# Reshaping a minibinder's interface with Sfp

The binder covered a mixed surface on Sfp, a bacterial 4'-phosphopantetheinyl transferase. Helices offered a patch of aromatic and aliphatic side chains, a strand presented hydrogen-bonding groups, and the surrounding loops carried several arginines and lysines.

Target sequence: MIDCTVWWAAPLPATADRLALLAPEEVDRYQAYRKDEDKLRFLTGRVLAKTVSGERLGRSPGSIELDATCEDCGKPHGPPRVPGAEFRFSISHSGDWIGLAIADAPLGLDVETATRRADDSLIEYALNDDERAALNGLTPDQRAEAFFTYWTRKEALMKATGRGLKIPLQALTLSPFGEPARLVHSGDAALTPEGTRMADLNPGTGYRAAVAILTTDEIKVTESVWPA

Starting minibinder, 92 residues: SVTLRPISPDLKKIRKQKIGDSYFFVLERDDEFYDEDGENQYLVFVKPDEVTVFDRSGKLLYESPLDGSVNVEFTDDDGNEIEFEVENDDDD

Predicted complex (target, then binder):
């Protein structure tokens, strides 16, 4: 059994104590955002990651150092982690939510605002023939909801591998959008149905979200609003 | 065939895929830090007569007709200037 905790946070104000948690590189990134709302989303994600990681390790948030080294190129644009920790986390934000998923396995979290129509080009790109057939007969609003369900599930899978959009999305076949999330078939060696667990998440009206965890164990997912 | 040539200095093409009569590209802007939402990536869909660009959330960033070639230029939500050229050259 792998326990996965998902925290949902609203953007936090940029207090001196919170800003002091950012490493010099993270301060640079924070300052590079042009919109205040993006600054606060980034800051909130880092505060949440360091606080939750610190709680697991019995350490203060200020003592937590994150390593974002990319395995492919060595640059600091890989998924951040705490060096030496057995746990991993994944951060995603969209609209008014910052999400953090944490578990003792590689994982990916994706959240998207899902209030817009789904573009046919994106549907054609992201969904294979079997998945597109599940959209037949749906109203435009139902098609958008179904599309963003598949989209967040596939994005979570891509993030769990750390390979991003290098995996062909149509090579992944998921369970129908109205059923529990599951990887049914993978044409990519980075993912197998047997080694993958998934769950849809519920951050609230107007959002779709999913988590994917690379494990052969059963998972238990718990969602909470942070701070508790 | 369809080609896409990045012009912005830190922009690169990391994927090309043919889907029916259309081509799909993933462009990536070199970013020093981890981007949780893929804000440094752009999804480019080239139909025979149209080019569209989306961000990783599926938001439309750019759209124009395509008649042989087009120079695509836009500013993303973070204020980054993005420029590349698309050519549809079938007989060379």
């Amino acid at each position: 059994m792998i326990d996965c905790t998902v925290w949902w946070a609203a953007p936090l104000p940029a207090t001196a104590d919170r800003l002091a948690l950012l490493a010099p590189e993270e301060v640079d990134r924070y300052q590079a955002y042009r919109k205040d709302e993006d600054k606060l989303r980034f800051l909130t994600g880092r505060v949440l990651a360091k606080t939750v990681s610190g709680e697991r390790l019995g350490r203060s948030p200020g003592s937590i150092e994150l390593d974002a080294t990319c395995e492919d190129c060595g640059k600091p644009h890989g998924p951040p982690r705490v060096p030496g920790a057995e746990f991993r986390f994944s951060i995603s934000h969209s609209g008014d939510w910052i999400g953090l998923a944490i578990a003792d396995a590689p994982l990916g979290l994706d959240v998207e605002t899902a209030t817009r129509r789904a573009d046919d080009s994106l549907i054609e790109y992201a969904l294979n023939d079997d998945e597109r057939a599940a959209l037949n007969g749906l109203t435009p609003d139902q098609r958008a909801e179904a599309f963003f369900t598949y989209w967040t599930r596939k994005e979570a899978l891509m993030k769990a591998t750390g390979r991003g959009l290098k995996i062909p999305l149509q090579a992944l076949t998921l369970s129908p959008f109205g059923e529990p999330a599951r990887l049914v078939h993978s044409g990519d060696a980075a993912l197998t149905p047997e080694g993958t667990r998934m769950a849809d998440l519920n951050p609230g009206t107007g959002y779709r979200a999913a988590v994917a965890i690379l494990t052969t164990d059963e998972i238990k997912v718990t969602e909470s609003v942070w701070p508790a | 065939s369809v080609t896409l040539r990045p012009i912005s200095p830190d922009l690169k093409k990391i994927r090309k895929q043919k889907i029916g009569d259309s081509y799909f590209f993933v462009l990536e802007r070199d970013d020093e830090f981890y981007d949780e939402d893929g804000e440094n990536q752009y999804l480019v869909f080239v139909k025979p007569d149209e080019v569209t660009v989306f961000d990783r959330s599926g938001k439309l960033l750019y759209e124009s007709p395509l008649d042989g070639s087009v120079n695509v230029e836009f500013t993303d939500d973070d204020g980054n200037e993005i420029e590349f050229e698309v050519e549809n050259d079938d007989d060379d």

All structures were models, and every gain, loss or lack of change in binding was computed rather than measured. Each design was made from, and compared with, the current lead, which at first was the starting minibinder.

## 1. F33Y

The loop replacement F33Y left predicted binding essentially unchanged. Binder Phe33 had rested against target Arg29, and tyrosine did the same. An aromatic ring can lie along an arginine side chain with or without a hydroxyl, and here the added group found no partner.

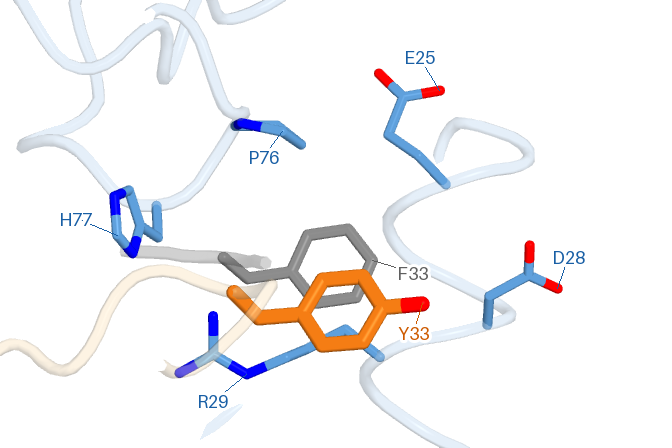
F33Y near target Asp28, Arg29 and His77, with the old side chain in gray, the new one in orange and target residues in blue. Each close-up shows one of several predicted models, with close polar atoms joined by dashes; some don't hold up in repeat predictions, and the text doesn't count them.

## 2. F24R/D37N/L43W

Together, F24R/D37N/L43W produced a predicted loss and were discarded. On the binder's strands, Arg24 kept the contact with target Tyr125 and added a hydrogen bond, while Trp43 reached beyond target Trp151 to Leu122, Tyr125 and Leu165. Binder loop residue 37 traded its hydrogen bonds with target Ser92 and His93 for one with Lys159.

Elsewhere, the binder gained a bond to target Arg34 but lost contacts along the target's His77–Pro79 stretch. The bulky tryptophan may have shifted the binder's seating, although no replacement could be blamed individually.

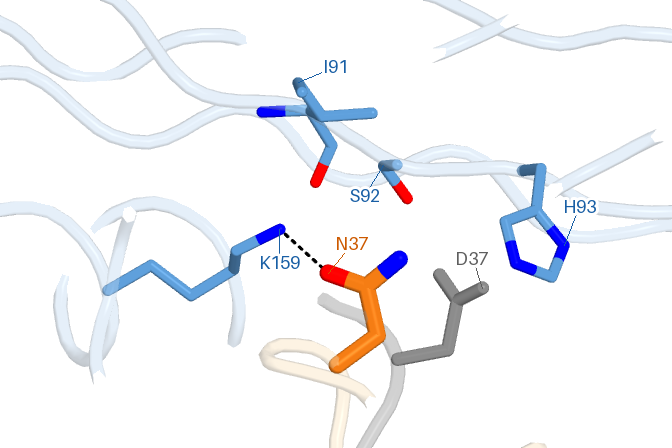
D37N beside target Ile91, Ser92, His93 and Lys159.

## 3. G79S

G79S was neutral in the prediction. Binder Gly79, in a strand, had only grazed target Arg34, whereas serine lay against it and formed a backbone hydrogen bond. Binder Ser57 meanwhile lost a bond to target Arg116, possibly offsetting the closer fit.

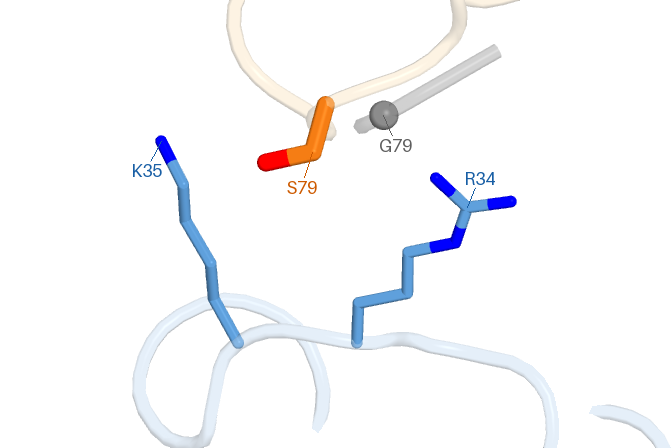
G79S next to target Arg34 and Lys35.

## 4. F24W

Neither a predicted gain nor a loss followed from F24W. Binder Phe24 had leaned on target Tyr125, and the larger indole also reached Ser121 and Leu122. The strand position had room for more bulk, but phenylalanine apparently sufficed.

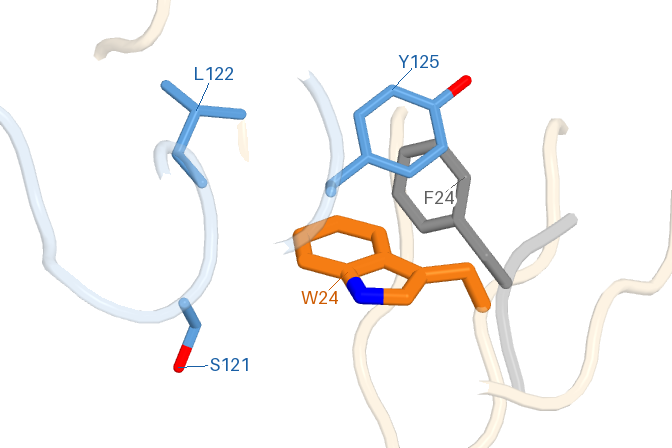
F24W with target Ser121, Leu122 and Tyr125.

## 5. R15V

With R15V, predicted binding held steady. Binder Arg15 had extended from its strand to hydrogen-bond with the backbone of target Leu165 and Ile167. Valine's side chain cannot make such bonds and only brushed Leu165. The bonds seemed dispensable, perhaps because water could satisfy those backbone groups equally well.

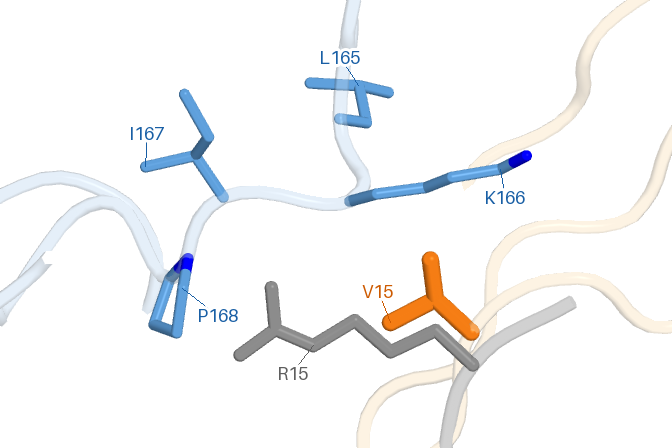
R15V alongside target Leu165, Lys166, Ile167 and Pro168.

## 6. F33W

F33W made no appreciable difference to predicted binding. Binder Trp33 retained the contact with target Arg29 and spread onto Asp28, while binder Ser57 lost a hydrogen bond to target Arg116. Taken with F33Y, this suggested that the site accepted aromatic rings without much preference among them.

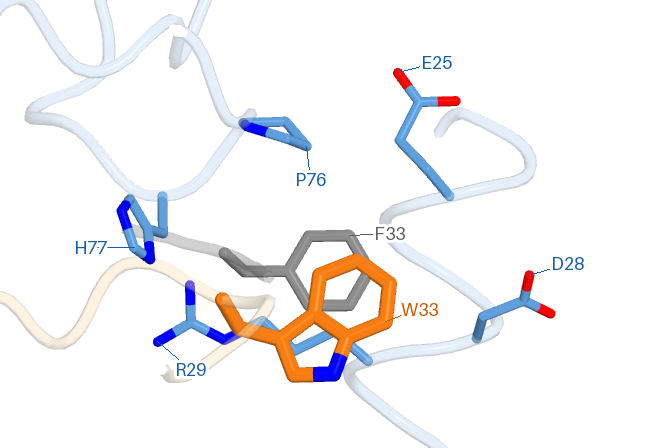
F33W near target Glu25, Asp28, Arg29 and His77.

## 7. D31V/F33Y/D37N

The D31V/F33Y/D37N design was predicted to bind about as well as the current lead. Binder Val31 preserved the hydrogen bond to target His77, which used the binder's backbone and so needed no aspartate. Binder Tyr33 touched target Asp28 and Arg29.

Binder Asn37 stayed bonded to target His93, lost Ser92 and removed a negative charge near Asp110. Any relief of repulsion brought no net benefit in this combination.

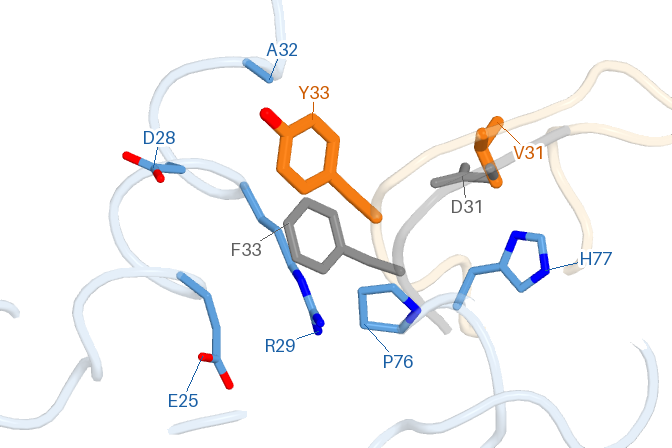
F33Y and D31V among target Asp28, Arg29, Ala32, Pro76 and His77.

## 8. Y34D/E36D/S57D

Y34D/E36D/S57D brought a predicted loss and was not kept. Binder Tyr34 had covered the target loop from His77 to Pro80. Binder Glu36 had formed a salt bridge with target Arg46, touched Ile91 and made a backbone hydrogen bond to Lys159. The short aspartates scarcely reached the target from either loop position.

Binder Asp57 kept a backbone bond to target Arg116 but placed a negative charge near Glu112. Lost packing and added repulsion plausibly outweighed the new salt bridges from binder Asp35 to target Arg29 and Arg46.

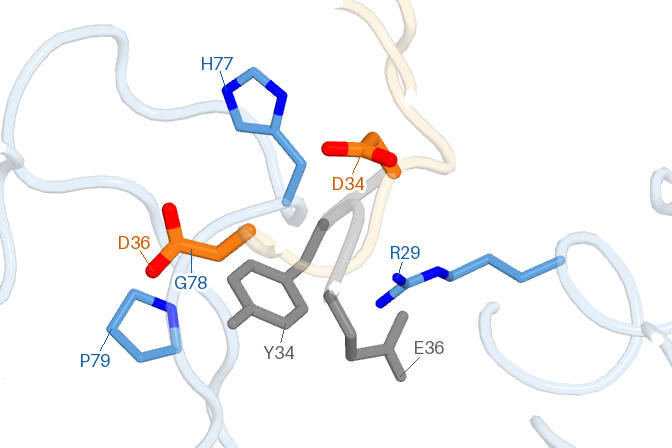
Y34D and E36D near target Arg29, His77, Gly78 and Pro79, with the old binder superimposed on the new pose.

## 9. F24R/E36M/D78E

Predicted binding stayed level with F24R/E36M/D78E. Binder Arg24 still lay against target Tyr125 and also bonded to the backbone of Glu124. Binder Met36 kept the contact with target Ile91 but, being uncharged, gave up the Arg46 salt bridge.

In another loop, binder Glu78 touched target Tyr33, losing both the aspartate's backbone bond to Arg34 and its unfavorable closeness to Asp38. These exchanges may have balanced out.

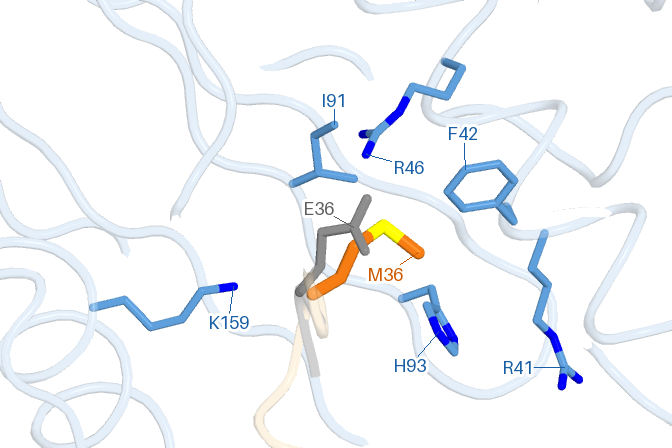
E36M with target Arg46, Ile91, His93 and Lys159.

## 10. E36W/R56Y/K59Y

E36W/R56Y/K59Y yielded no clear predicted change. Binder Trp36 settled against target Gly78 and Pro79 in place of the glutamate's partners, while binder Tyr34 lost its packing there. Binder Tyr56 made only glancing contact, giving up the arginine's salt bridge to target Glu155, backbone bond to Trp151 and contact with Leu165.

Binder Tyr59 lay against target Arg116 and hydrogen-bonded to it, where lysine had hardly reached. That may have compensated for the missing interactions.

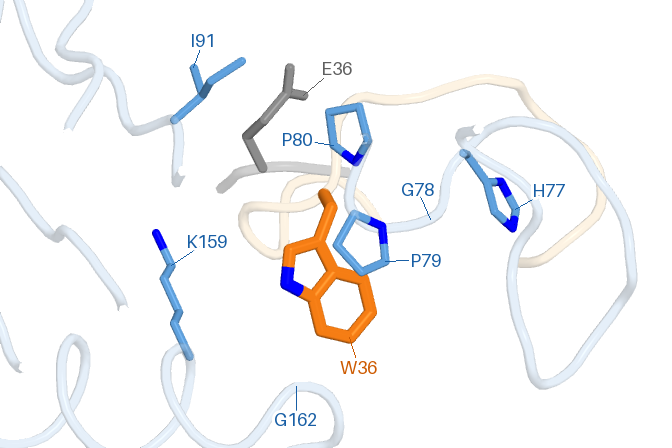
E36W beside target Gly78, Pro79, Ile91 and Lys159.

## 11. R15A/Y34M/G58Y

The prediction for R15A/Y34M/G58Y roughly matched the current lead. Binder Ala15 lost the arginine's bonds to the target backbone. Binder Met34 covered less of the target loop than tyrosine had, keeping His77 and adding a backbone bond to Arg29.

Binder Tyr58, replacing a loop glycine with little contact, nestled against target Leu122, Phe148 and Trp151 and hydrogen-bonded to the tryptophan. Any benefit may have been masked by the other changes, including a lost salt bridge between binder Glu36 and target Arg46.

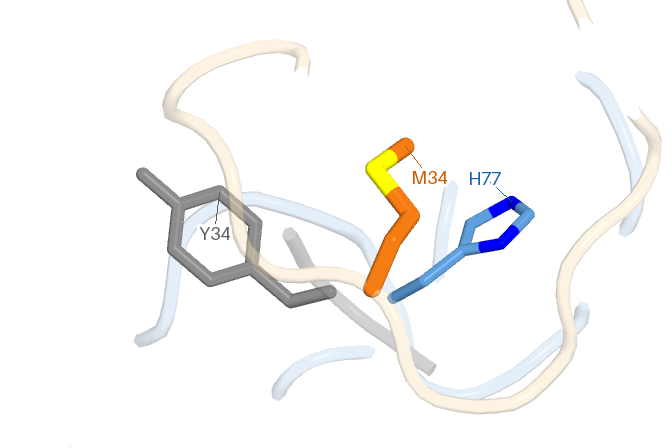
Y34M near target His77, with the old binder superimposed on the new pose.

## 12. D31P/E36Q/K59R

D31P/E36Q/K59R was predicted to be neutral, so the starting minibinder remained the current lead. Binder Pro31 lost the backbone bond to target His77. Binder Gln36 exchanged the glutamate's contacts for one with target Pro79, and binder Arg59 only skimmed target Arg116, as lysine had.

New polar contacts, including a salt bridge from binder Asp37 to target Lys159, suggested that this acidic binder loop could find alternative partners.

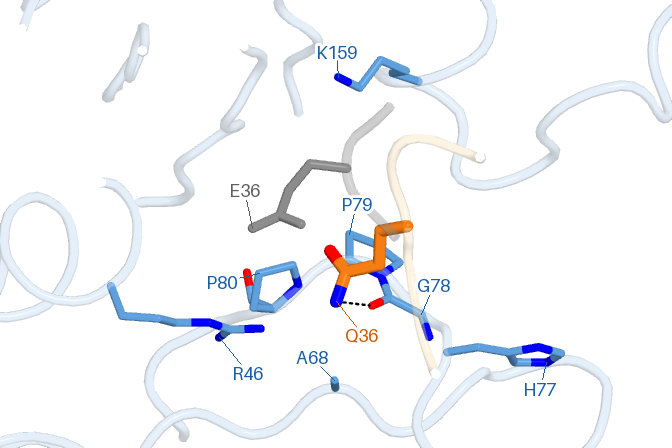
E36Q among target Arg46, His77, Pro79 and Lys159.

## 13. G58P

G58P gave a predicted gain and became the current lead. Binder Gly58 had only grazed target Arg116 and Leu122. Proline fitted against target Leu122, Phe147, Phe148 and Trp151, and its backbone hydrogen-bonded to Arg116.

Its compact nonpolar ring probably suited this hydrophobic patch, and may also have stiffened the loop in a useful shape. The predicted gain came from this replacement alone, even though binder Tyr34 lost its packing against target Gly78, Pro79 and Pro80.

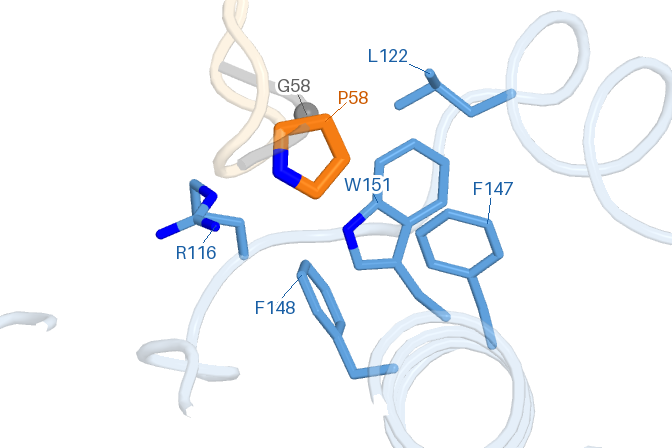
G58P with target Arg116, Leu122, Phe147, Phe148 and Trp151.

## 14. N80Y

Adding N80Y to the G58P lead left predicted binding much the same, and the lead was retained. Binder Tyr80, on a strand, lay against target Arg34, which asparagine had scarcely touched. Aromatic rings pair well with arginine, but this contact was apparently not enough by itself.

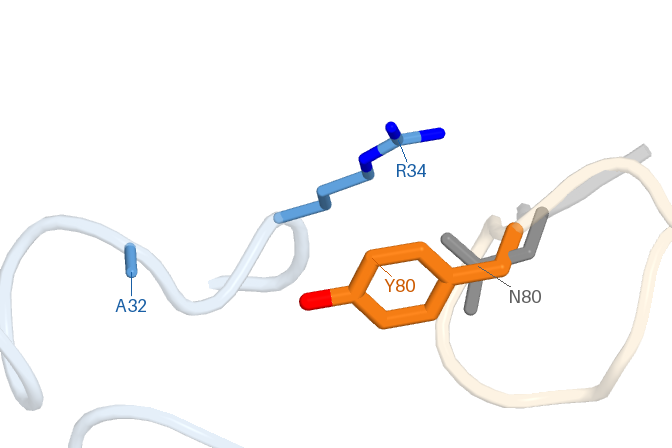
N80Y beside target Ala32 and Arg34.

## 15. D37N/D78Q/N80Y

A predicted gain over the G58P lead came with D37N/D78Q/N80Y, and all three replacements were kept. Binder Asp37 had formed a salt bridge with target Lys159 but sat near Asp110. Neutral Asn37 hydrogen-bonded to target Lys159 and the Ile91 backbone without that repulsion. Binder Gln78 made only light contact but removed a negative charge near target Asp38, and binder Tyr80 again rested on target Arg34.

Because N80Y alone had been neutral, relief of repulsion was a plausible explanation. The contributions could not be separated, however, and D37N had earlier appeared in both a neutral design and one with a predicted loss.

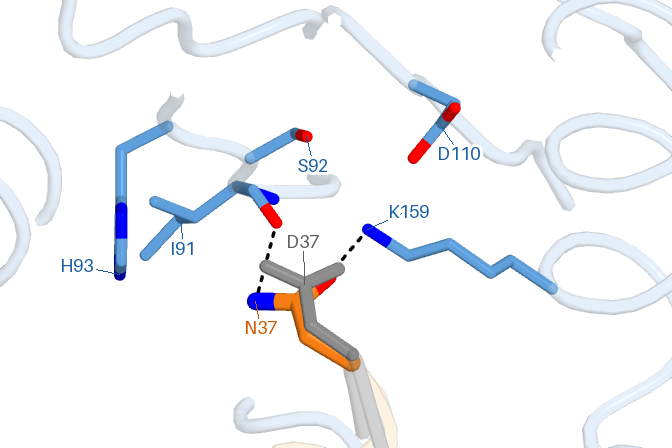
D37N with target Ile91, Ser92, His93, Asp110 and Lys159.

## What the predictions favored on Sfp

The best design carried D37N/G58P/D78Q/N80Y. It showed a large predicted gain over the starting minibinder, and its interface was modelled with confidence.

Final sequence: SVTLRPISPDLKKIRKQKIGDSYFFVLERDDEFYDENGENQYLVFVKPDEVTVFDRSPKLLYESPLDGSVNVEFTDDQGYEIEFEVENDDDD

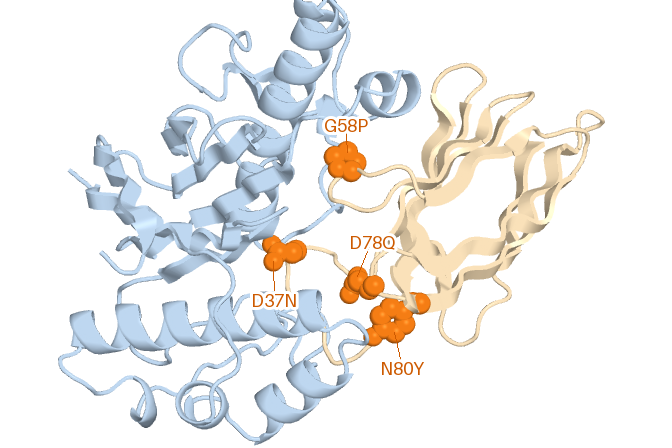
The whole final complex, with the target in pale blue, the binder in pale orange and the side chains of D37N/G58P/D78Q/N80Y as orange spheres.

The predictions most clearly favored proline at binder position 58, against the hydrophobic patch of target Leu122, Phe147, Phe148 and Trp151. Nonpolar binder residues Phe24, Val26, Leu43, Phe45 and Phe54 extended the packing across target Leu122, Tyr125, Trp151 and Leu165. Neutral amides at binder positions 37 and 78, where aspartates had faced target acids, were favored as a set with an aromatic ring at 80.

Salt bridges from binder Asp30 and Arg56 to target Lys75 and Glu155, respectively, persisted, though Arg56 was replaceable in one combination. Binder positions 15, 24, 33 and 79 tolerated single replacements without a predicted gain, so extra contact alone was a poor guide.

The predictions argued against combining short acidic side chains at binder positions 34, 36 and 57, which stripped away packing and put charge beside target Glu112. More tentatively, they favored keeping leucine over bulky tryptophan at binder position 43.